The target is the RNA-binding S4 domain-containing protein from Hyphomicrobiales.

Target sequence: MPGTAPPPAGPEPARQRLDKWLWFTRVVKTRSLAARLVTEGHVRVNSVRVETAAKAVKPGDVVTVALERHVRVLKVLSSGERRGPAPEARTLYEDLAPRPAATPGDDAGEGPDDEAEADGTED

Starting minibinder sequence: QPSDEEAIREFIEELEEDPFDKRIFRFLAREYGPEEFLEILRAMGFDAGMIRGDRRWFYRNPDFIDDIIIYFAEYKRRREEEEEEEERRRRQQ

Computed backbone of the complex, before any changes:
Amino acid sequence: MPGTAPPPAGPEPARQRLDKWLWFTRVVKTRSLAARLVTEGHVRVNSVRVETAAKAVKPGDVVTVALERHVRVLKVLSSGERRGPAPEARTLYEDLAPRPAATPGDDAGEGPDDEAEADGTED
Amino acid sequence: QPSDEEAIREFIEELEEDPFDKRIFRFLAREYGPEEFLEILRAMGFDAGMIRGDRRWFYRNPDFIDDIIIYFAEYKRRREEEEEEEERRRRQQ
């Protein structure tokens, strides 16, 4: 192990900021869009509206997102470590209201295609 | 009496102060159209008269929105499966 083992060996589920989670799951193309959706009142966690992008979610939570052209109802399965490819992102959640893939790029999430890589999300 | 489309519009206007509810119901009405949207709500035990009425039932069932979204997704999936099965039967003839 690296020299910094995490202190919690207990059963507490890993928590993750809602804006990061929405970005890692590919619900949205950019983290800034994720934060904006939350602060504008378009996201509920366990049927309660959340307006704070830093609100933590944990496994078992149900996240409902009202996007401009569609909706998602996702049960959190785990935190993410990065915004990986779509198959990795799908392991982070259970889609309770799946929709058919309609167009290329649905895997990239909500947002204009040209903003996802130019939004300064390089870090 | 207002048409079913007018009843849906008035219901959505009552939700305008909640941006989440407004987006959800606009999406559902657009995706399914007014006739199918109301038919699905009727199947869930909800009708146009209840839409025209007070939103008190809405507050008693805070999970209702998630249930509606899930029900519509299942409805669409079942319709697609039925169409595929019917097409397979026709090809066997």

All structures and binding effects described here are computed rather than measured.

The first mutant carries Phe27Val in binder helix 2, where the phenylalanine rests against target Arg69, His70 and Val71. It is a better predicted binder and becomes the baseline. Valine keeps all three partners, suggesting that a compact hydrophobic group fills this site adequately. Elsewhere, binder Asp66 gains contact with target Val73, and binder Arg23 loses target Glu68.

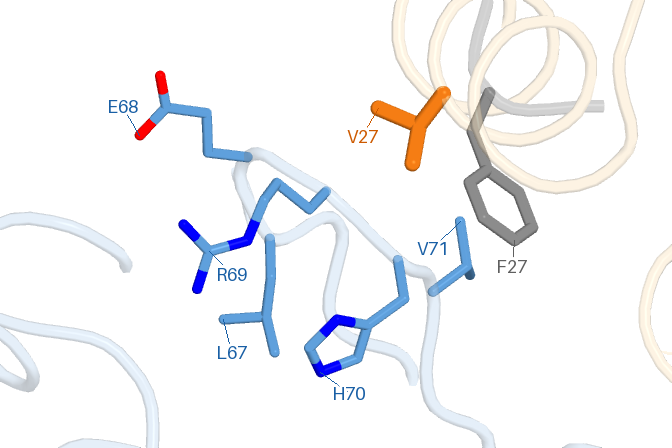
Phe27Val, with the old side chain in gray, the new one in orange and target residues Leu67 to Val71 in blue. These views use one predicted model apiece and draw its polar contacts as dashes; the text counts only contacts that most of the models share.

Asp63Asn and Ile69Leu are made together in binder helix 6. Asp63 hydrogen-bonds to target Ser47, and Ile69 lies against target Val71 and Val73. Predicted binding is much weaker, and no reliable complex emerges. Leucine's different branching may fit the valines poorly, but the two changes are not separated.

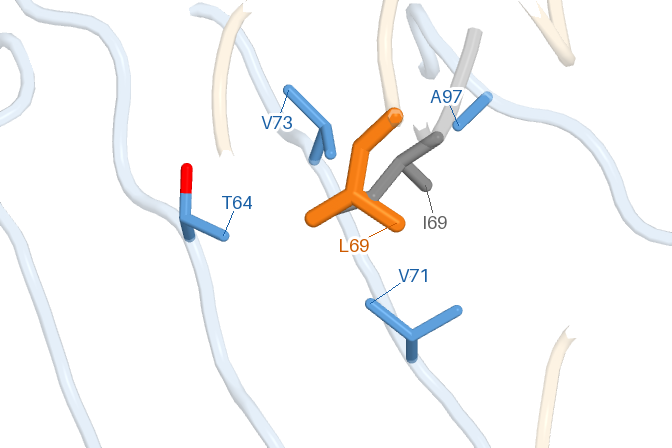
Ile69Leu with target Thr64, Val71, Val73 and Ala97.

Glu31Pro is paired with Asp66Ser. Binder Glu31 contacts target His70, while binder Asp66 hydrogen-bonds to target Thr64 and meets Val73. The pair is expected to reduce affinity greatly, and the binder's placement becomes uncertain. Proline may distort helix 2, serine may fall short of Thr64, or both.

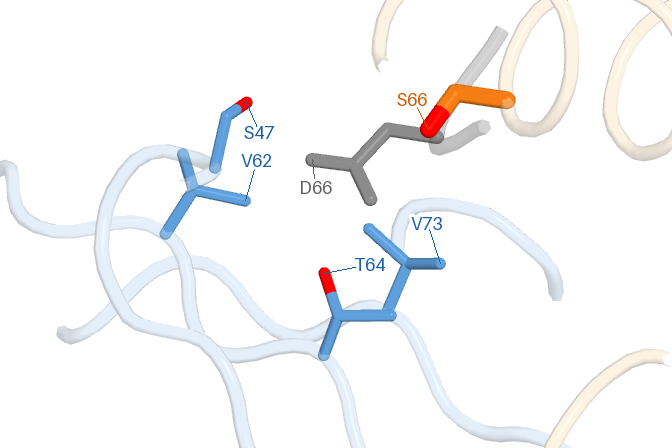
Asp66Ser, overlaid on the baseline pose, with target Ser47, Val62, Thr64 and Val73.

Ile65Asp replaces a helix 6 residue that only grazes target Arg44. This mutant is a far poorer predicted binder, without a well-defined binding mode. With so little direct contact to lose, the isoleucine probably supports the binder's own hydrophobic packing, which a carboxylate would disturb.

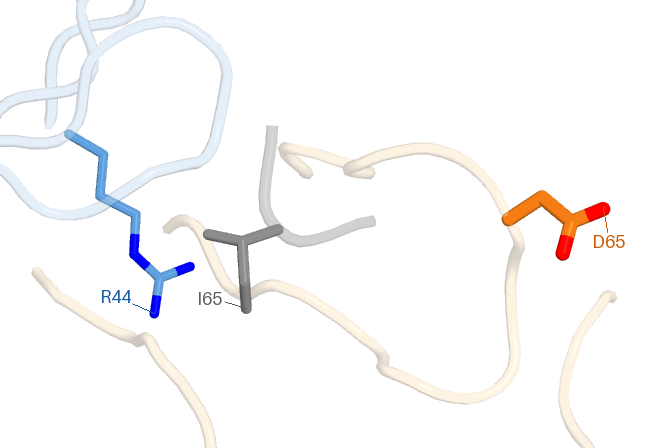
Ile65Asp, overlaid on the baseline pose, with target Arg44.

Ile70Leu alters the helix 6 side chain that leans on target Leu96. The predicted effect is strongly negative, and the complex cannot be modelled with confidence. Because the two residues are equally large and similarly hydrophobic, side-chain shape is the likely cause.

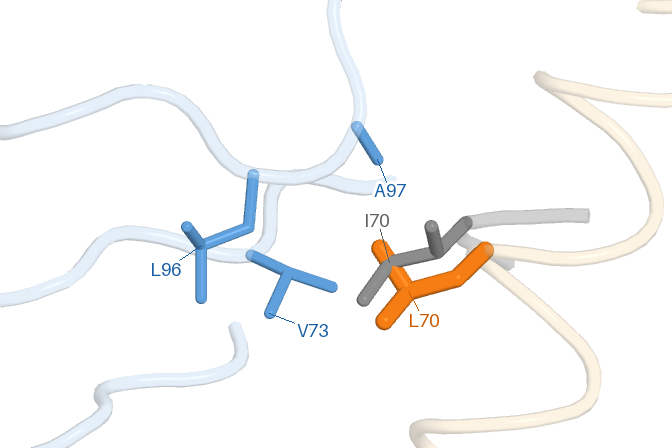
Ile70Leu with target Val73, Leu96 and Ala97.

Asp21Glu and Ala29Arg both fall in binder helix 2. Asp21 forms a salt bridge with target Arg44, whereas Ala29 has no persistent target partner. The mutant is predicted to bind more tightly, and both changes enter the baseline. Glu21 retains the bridge, Arg29 stays off the interface, and binder Arg23 and Pro62 pick up target Glu68 and Ser47, respectively. The longer acid may reach Arg44 more comfortably, although neither change can be credited alone.

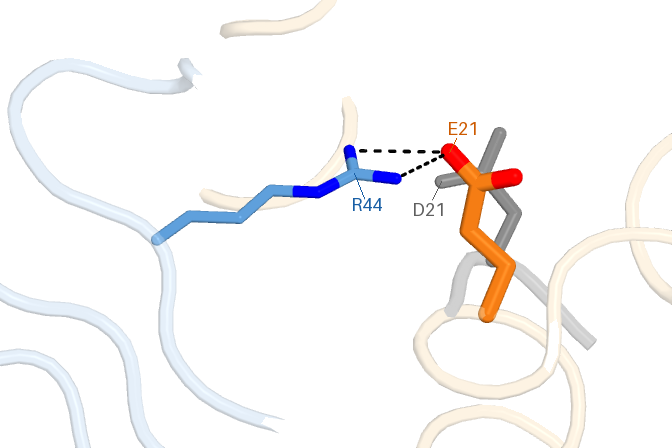
Asp21Glu with target Arg44.

Glu80Met lies far along helix 6, where the glutamate touches target Pro100. Predicted binding is essentially unchanged, and the change is not kept. Methionine makes the same contact, which apparently does not depend on charge.

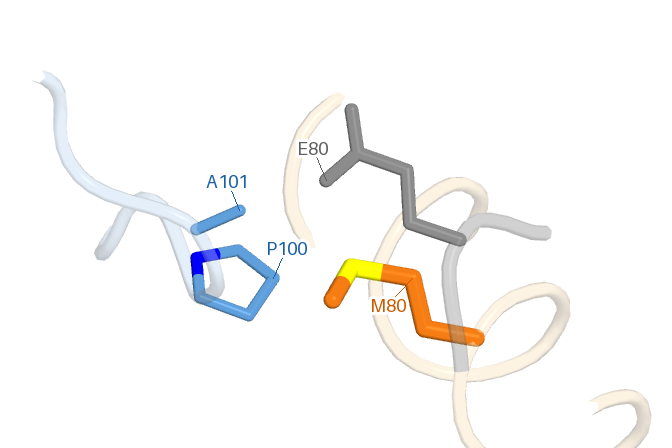
Glu80Met with target Pro100 and Ala101.

Leu28Ser affects a helix 2 leucine in marginal contact with target Val71. The mutant is predicted to bind much more weakly and has no dependable docked arrangement. A small polar residue here may undermine the packing that holds helix 2 in place.

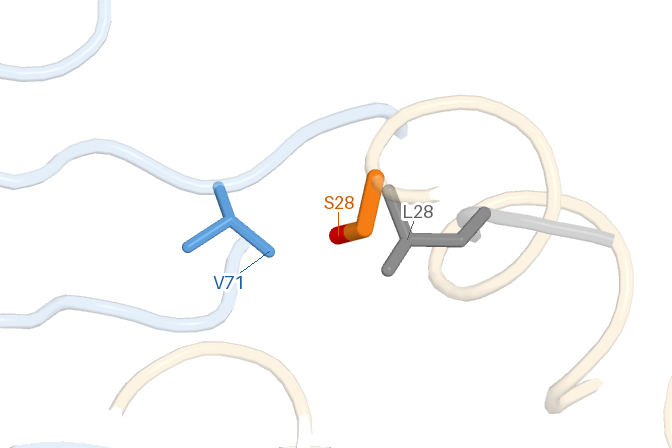
Leu28Ser with target Val71.

Phe20Leu is combined with Leu28Met in helix 2. Phe20 sits among target His42, Val43, Arg44, Thr64 and Ala66, while Leu28 skims target Val71. Predicted binding is far weaker. Met28 remains peripheral, but Leu20 keeps only His42 and Arg44 while adding target Arg49. Binder Asp18 and Glu21 both lose their bridges to Arg44, and new contacts from binder Pro62 and Ile70 do not compensate. The aromatic ring plausibly organizes this patch, though methionine may share responsibility.

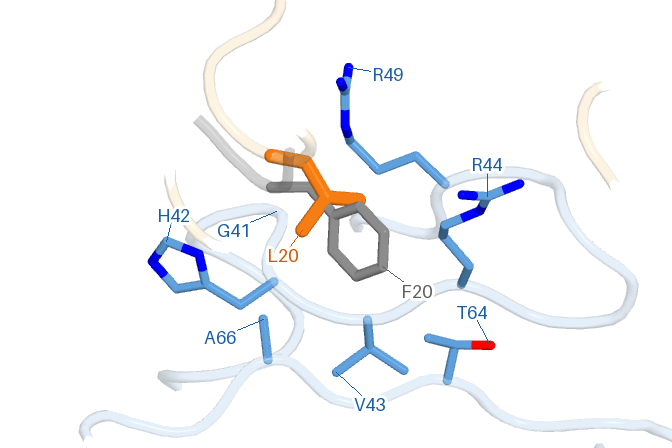
Phe20Leu with target His42, Val43, Arg44, Arg49, Thr64 and Ala66.

Arg23Glu reverses a charge in helix 2. The arginine hydrogen-bonds to target His42 and the Ala66 backbone, and lies along those residues, Leu67 and Glu68. The predicted effect is roughly neutral, so the baseline stands. Glu23 touches only His42, but binder Leu28 and Glu31 engage target Val71, and Glu31 also meets target His70. These gains may offset the losses here and elsewhere.

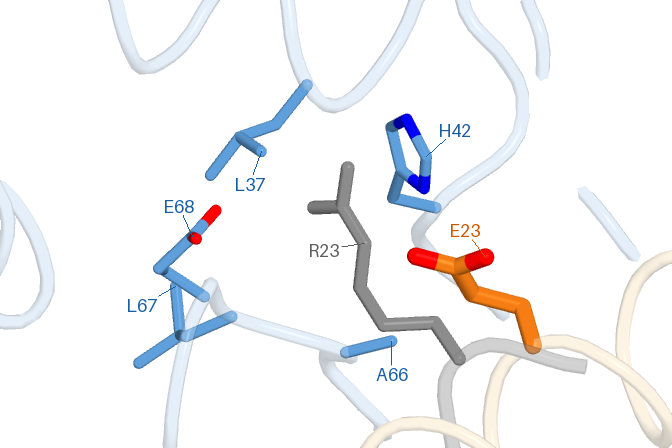
Arg23Glu with target Leu37, His42, Ala66, Leu67 and Glu68.

Ile69Asp puts an acid where helix 6 meets target Val71 and Val73. A large reduction in affinity is expected, and no credible bound structure is obtained. The likely cost is burying a charge against valines that cannot replace its hydrogen bonds to water.

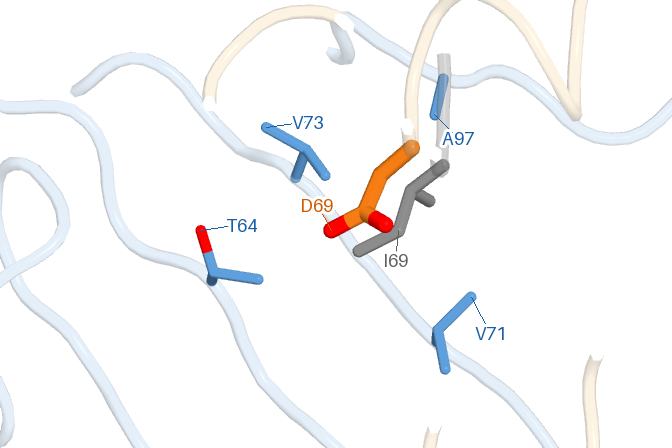
Ile69Asp, overlaid on the baseline pose, with target Thr64, Val71, Val73 and Ala97.

Asp18His changes a binder loop residue that is salt-bridged to target Arg44. The mutant is a poorer predicted binder and is set aside. Histidine finds no lasting target contact, presumably because its mostly neutral ring cannot replace the attraction between acid and arginine.

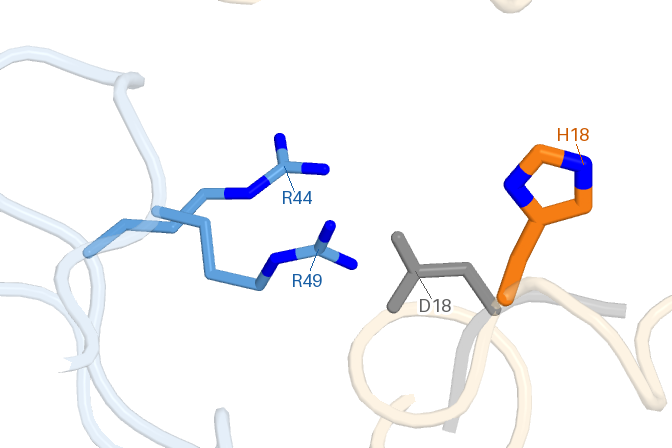
Asp18His with target Arg44 and Arg49.

Ile24Phe enlarges a helix 2 side chain seated on target Ala66 and Val71. The predicted effect is strongly negative, leaving the binding geometry unresolved. The rigid ring is probably too bulky for this closely packed spot.

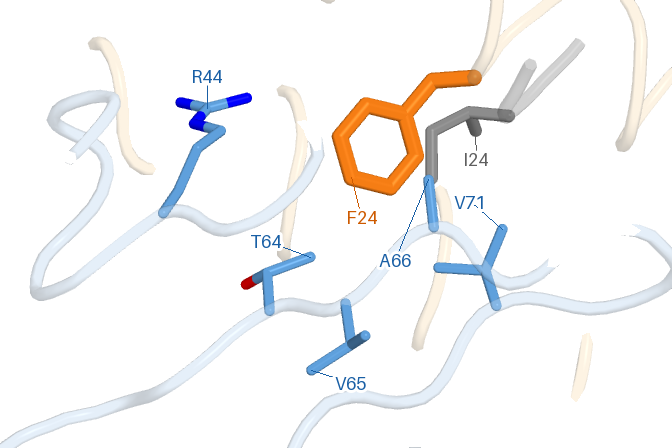
Ile24Phe with target Arg44, Thr64, Val65, Ala66 and Val71.

Asp63Gly removes a helix 6 side chain that, in the current baseline, only brushes target Ser47. The change is expected to enhance affinity and is carried forward. Glycine is just as peripheral, and binder Phe20 loses its contact with target Val43, so the contacts do not explain the gain.

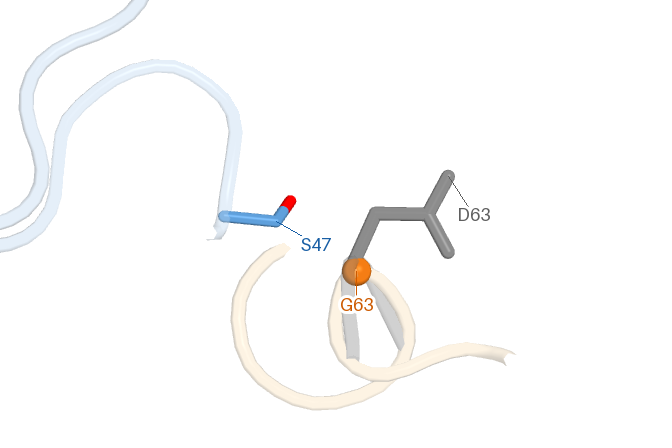
Asp63Gly with target Ser47.

Val27Gly revisits the helix 2 position facing target Arg69, His70 and Val71. Predicted binding is weaker, and valine stays. Glycine loses Val71 and scarcely reaches the other two. The site seems to favor an intermediate size, and glycine may also loosen the helix.

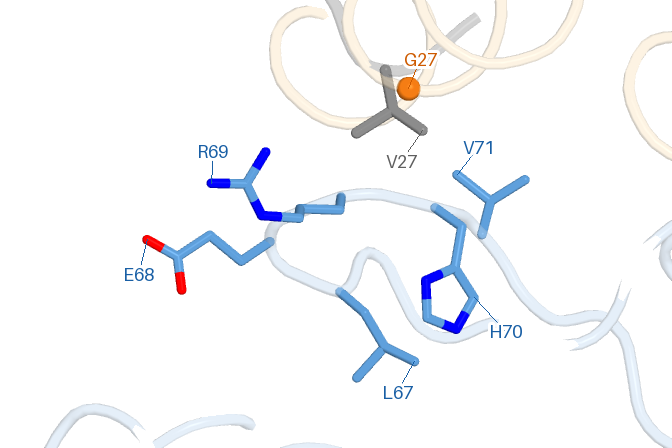
Val27Gly with target residues Leu67 to Val71.

Glu83Arg reverses a helix 6 charge that has no sustained contact with the target. Predicted affinity is about the same, and the change is not adopted. Arginine likewise finds no partner, consistent with a position outside the interface.

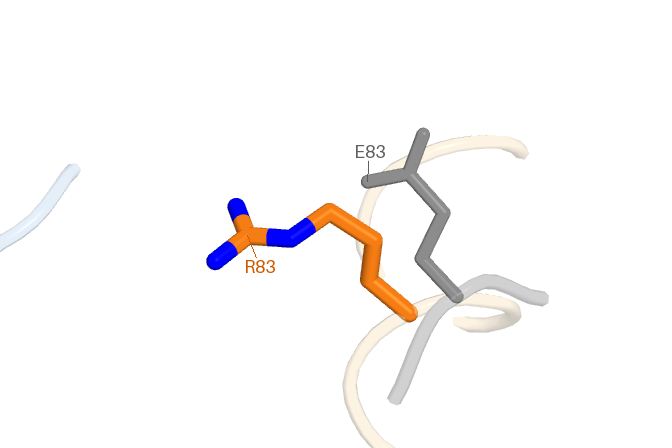
Glu83Arg, with the baseline binder overlaid on the mutant's pose and no target residue near enough to draw.

Glu31Tyr in helix 2 accompanies Ala73Ile in helix 6. Binder Glu31 now forms a salt bridge with target Arg99, and binder Ala73 abuts target Ala97. The mutant is predicted to bind far more weakly. Tyr31 lacks the bridge and lightly touches target Arg69, His70 and Val71, while Ile73 still meets Ala97. The lost charge pair, added bulk at position 73, or both could be responsible.

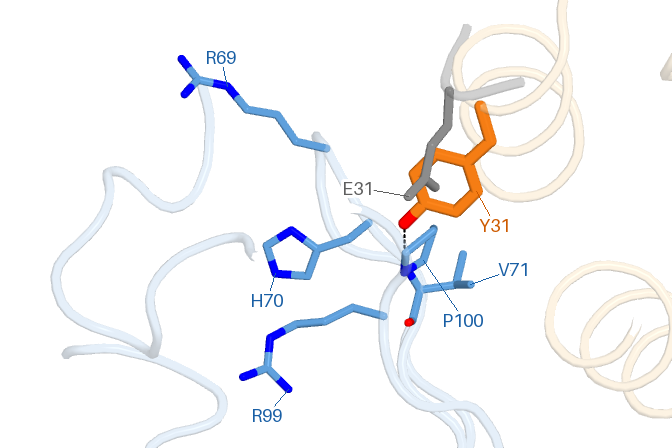
Glu31Tyr with target Arg69, His70, Val71, Arg99 and Pro100.

The best design overall combines Phe27Val, Asp21Glu, Ala29Arg and Asp63Gly. It is a far better predicted binder than the starting design, and its interface is modelled with confidence.

Final sequence: QPSDEEAIREFIEELEEDPFEKRIFRVLRREYGPEEFLEILRAMGFDAGMIRGDRRWFYRNPGFIDDIIIYFAEYKRRREEEEEEEERRRRQQ

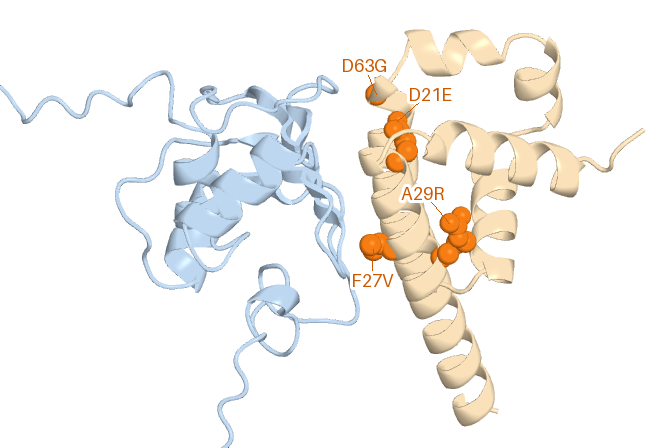
The final complex, with the target in pale blue, the binder in pale orange and side chains that differ from the start as orange spheres.

The predictions favor a binder that lays closely fitting hydrophobic side chains from two helices across the target's strands and adjoining loops. On helix 2, these are aromatic Phe20 against target His42, Arg44, Thr64 and Ala66, Ile24 against target Ala66 and Val71, and compact Val27 against target Arg69 to Val71. On helix 6, Ile69 covers target Val71 and Val73, Ile70 meets target Leu96, and small Ala73 meets target Ala97.

Acidic side chains are favored around this core. Binder Asp18 pairs with target Arg44 and Arg49, Glu21 with target Arg44 and Glu31 with target Arg99, while Asp66 hydrogen-bonds to target Thr64. The preferences at binder positions 20, 21, 31, 66 and 73 are less certain because they rest on double mutants. Binder positions 80 and 83 tolerate the changes tried, as does position 23 despite its extensive contacts, and glycine is preferred to aspartate at 63.

The predictions argue against an aromatic ring at binder position 24, glycine at 27, loss of the acid at 18, aspartate at 69 and even the conservative switch to leucine at 70. They also disfavor polar replacements for binder Leu28 and Ile65, which hardly contact the target but probably support the helices that do.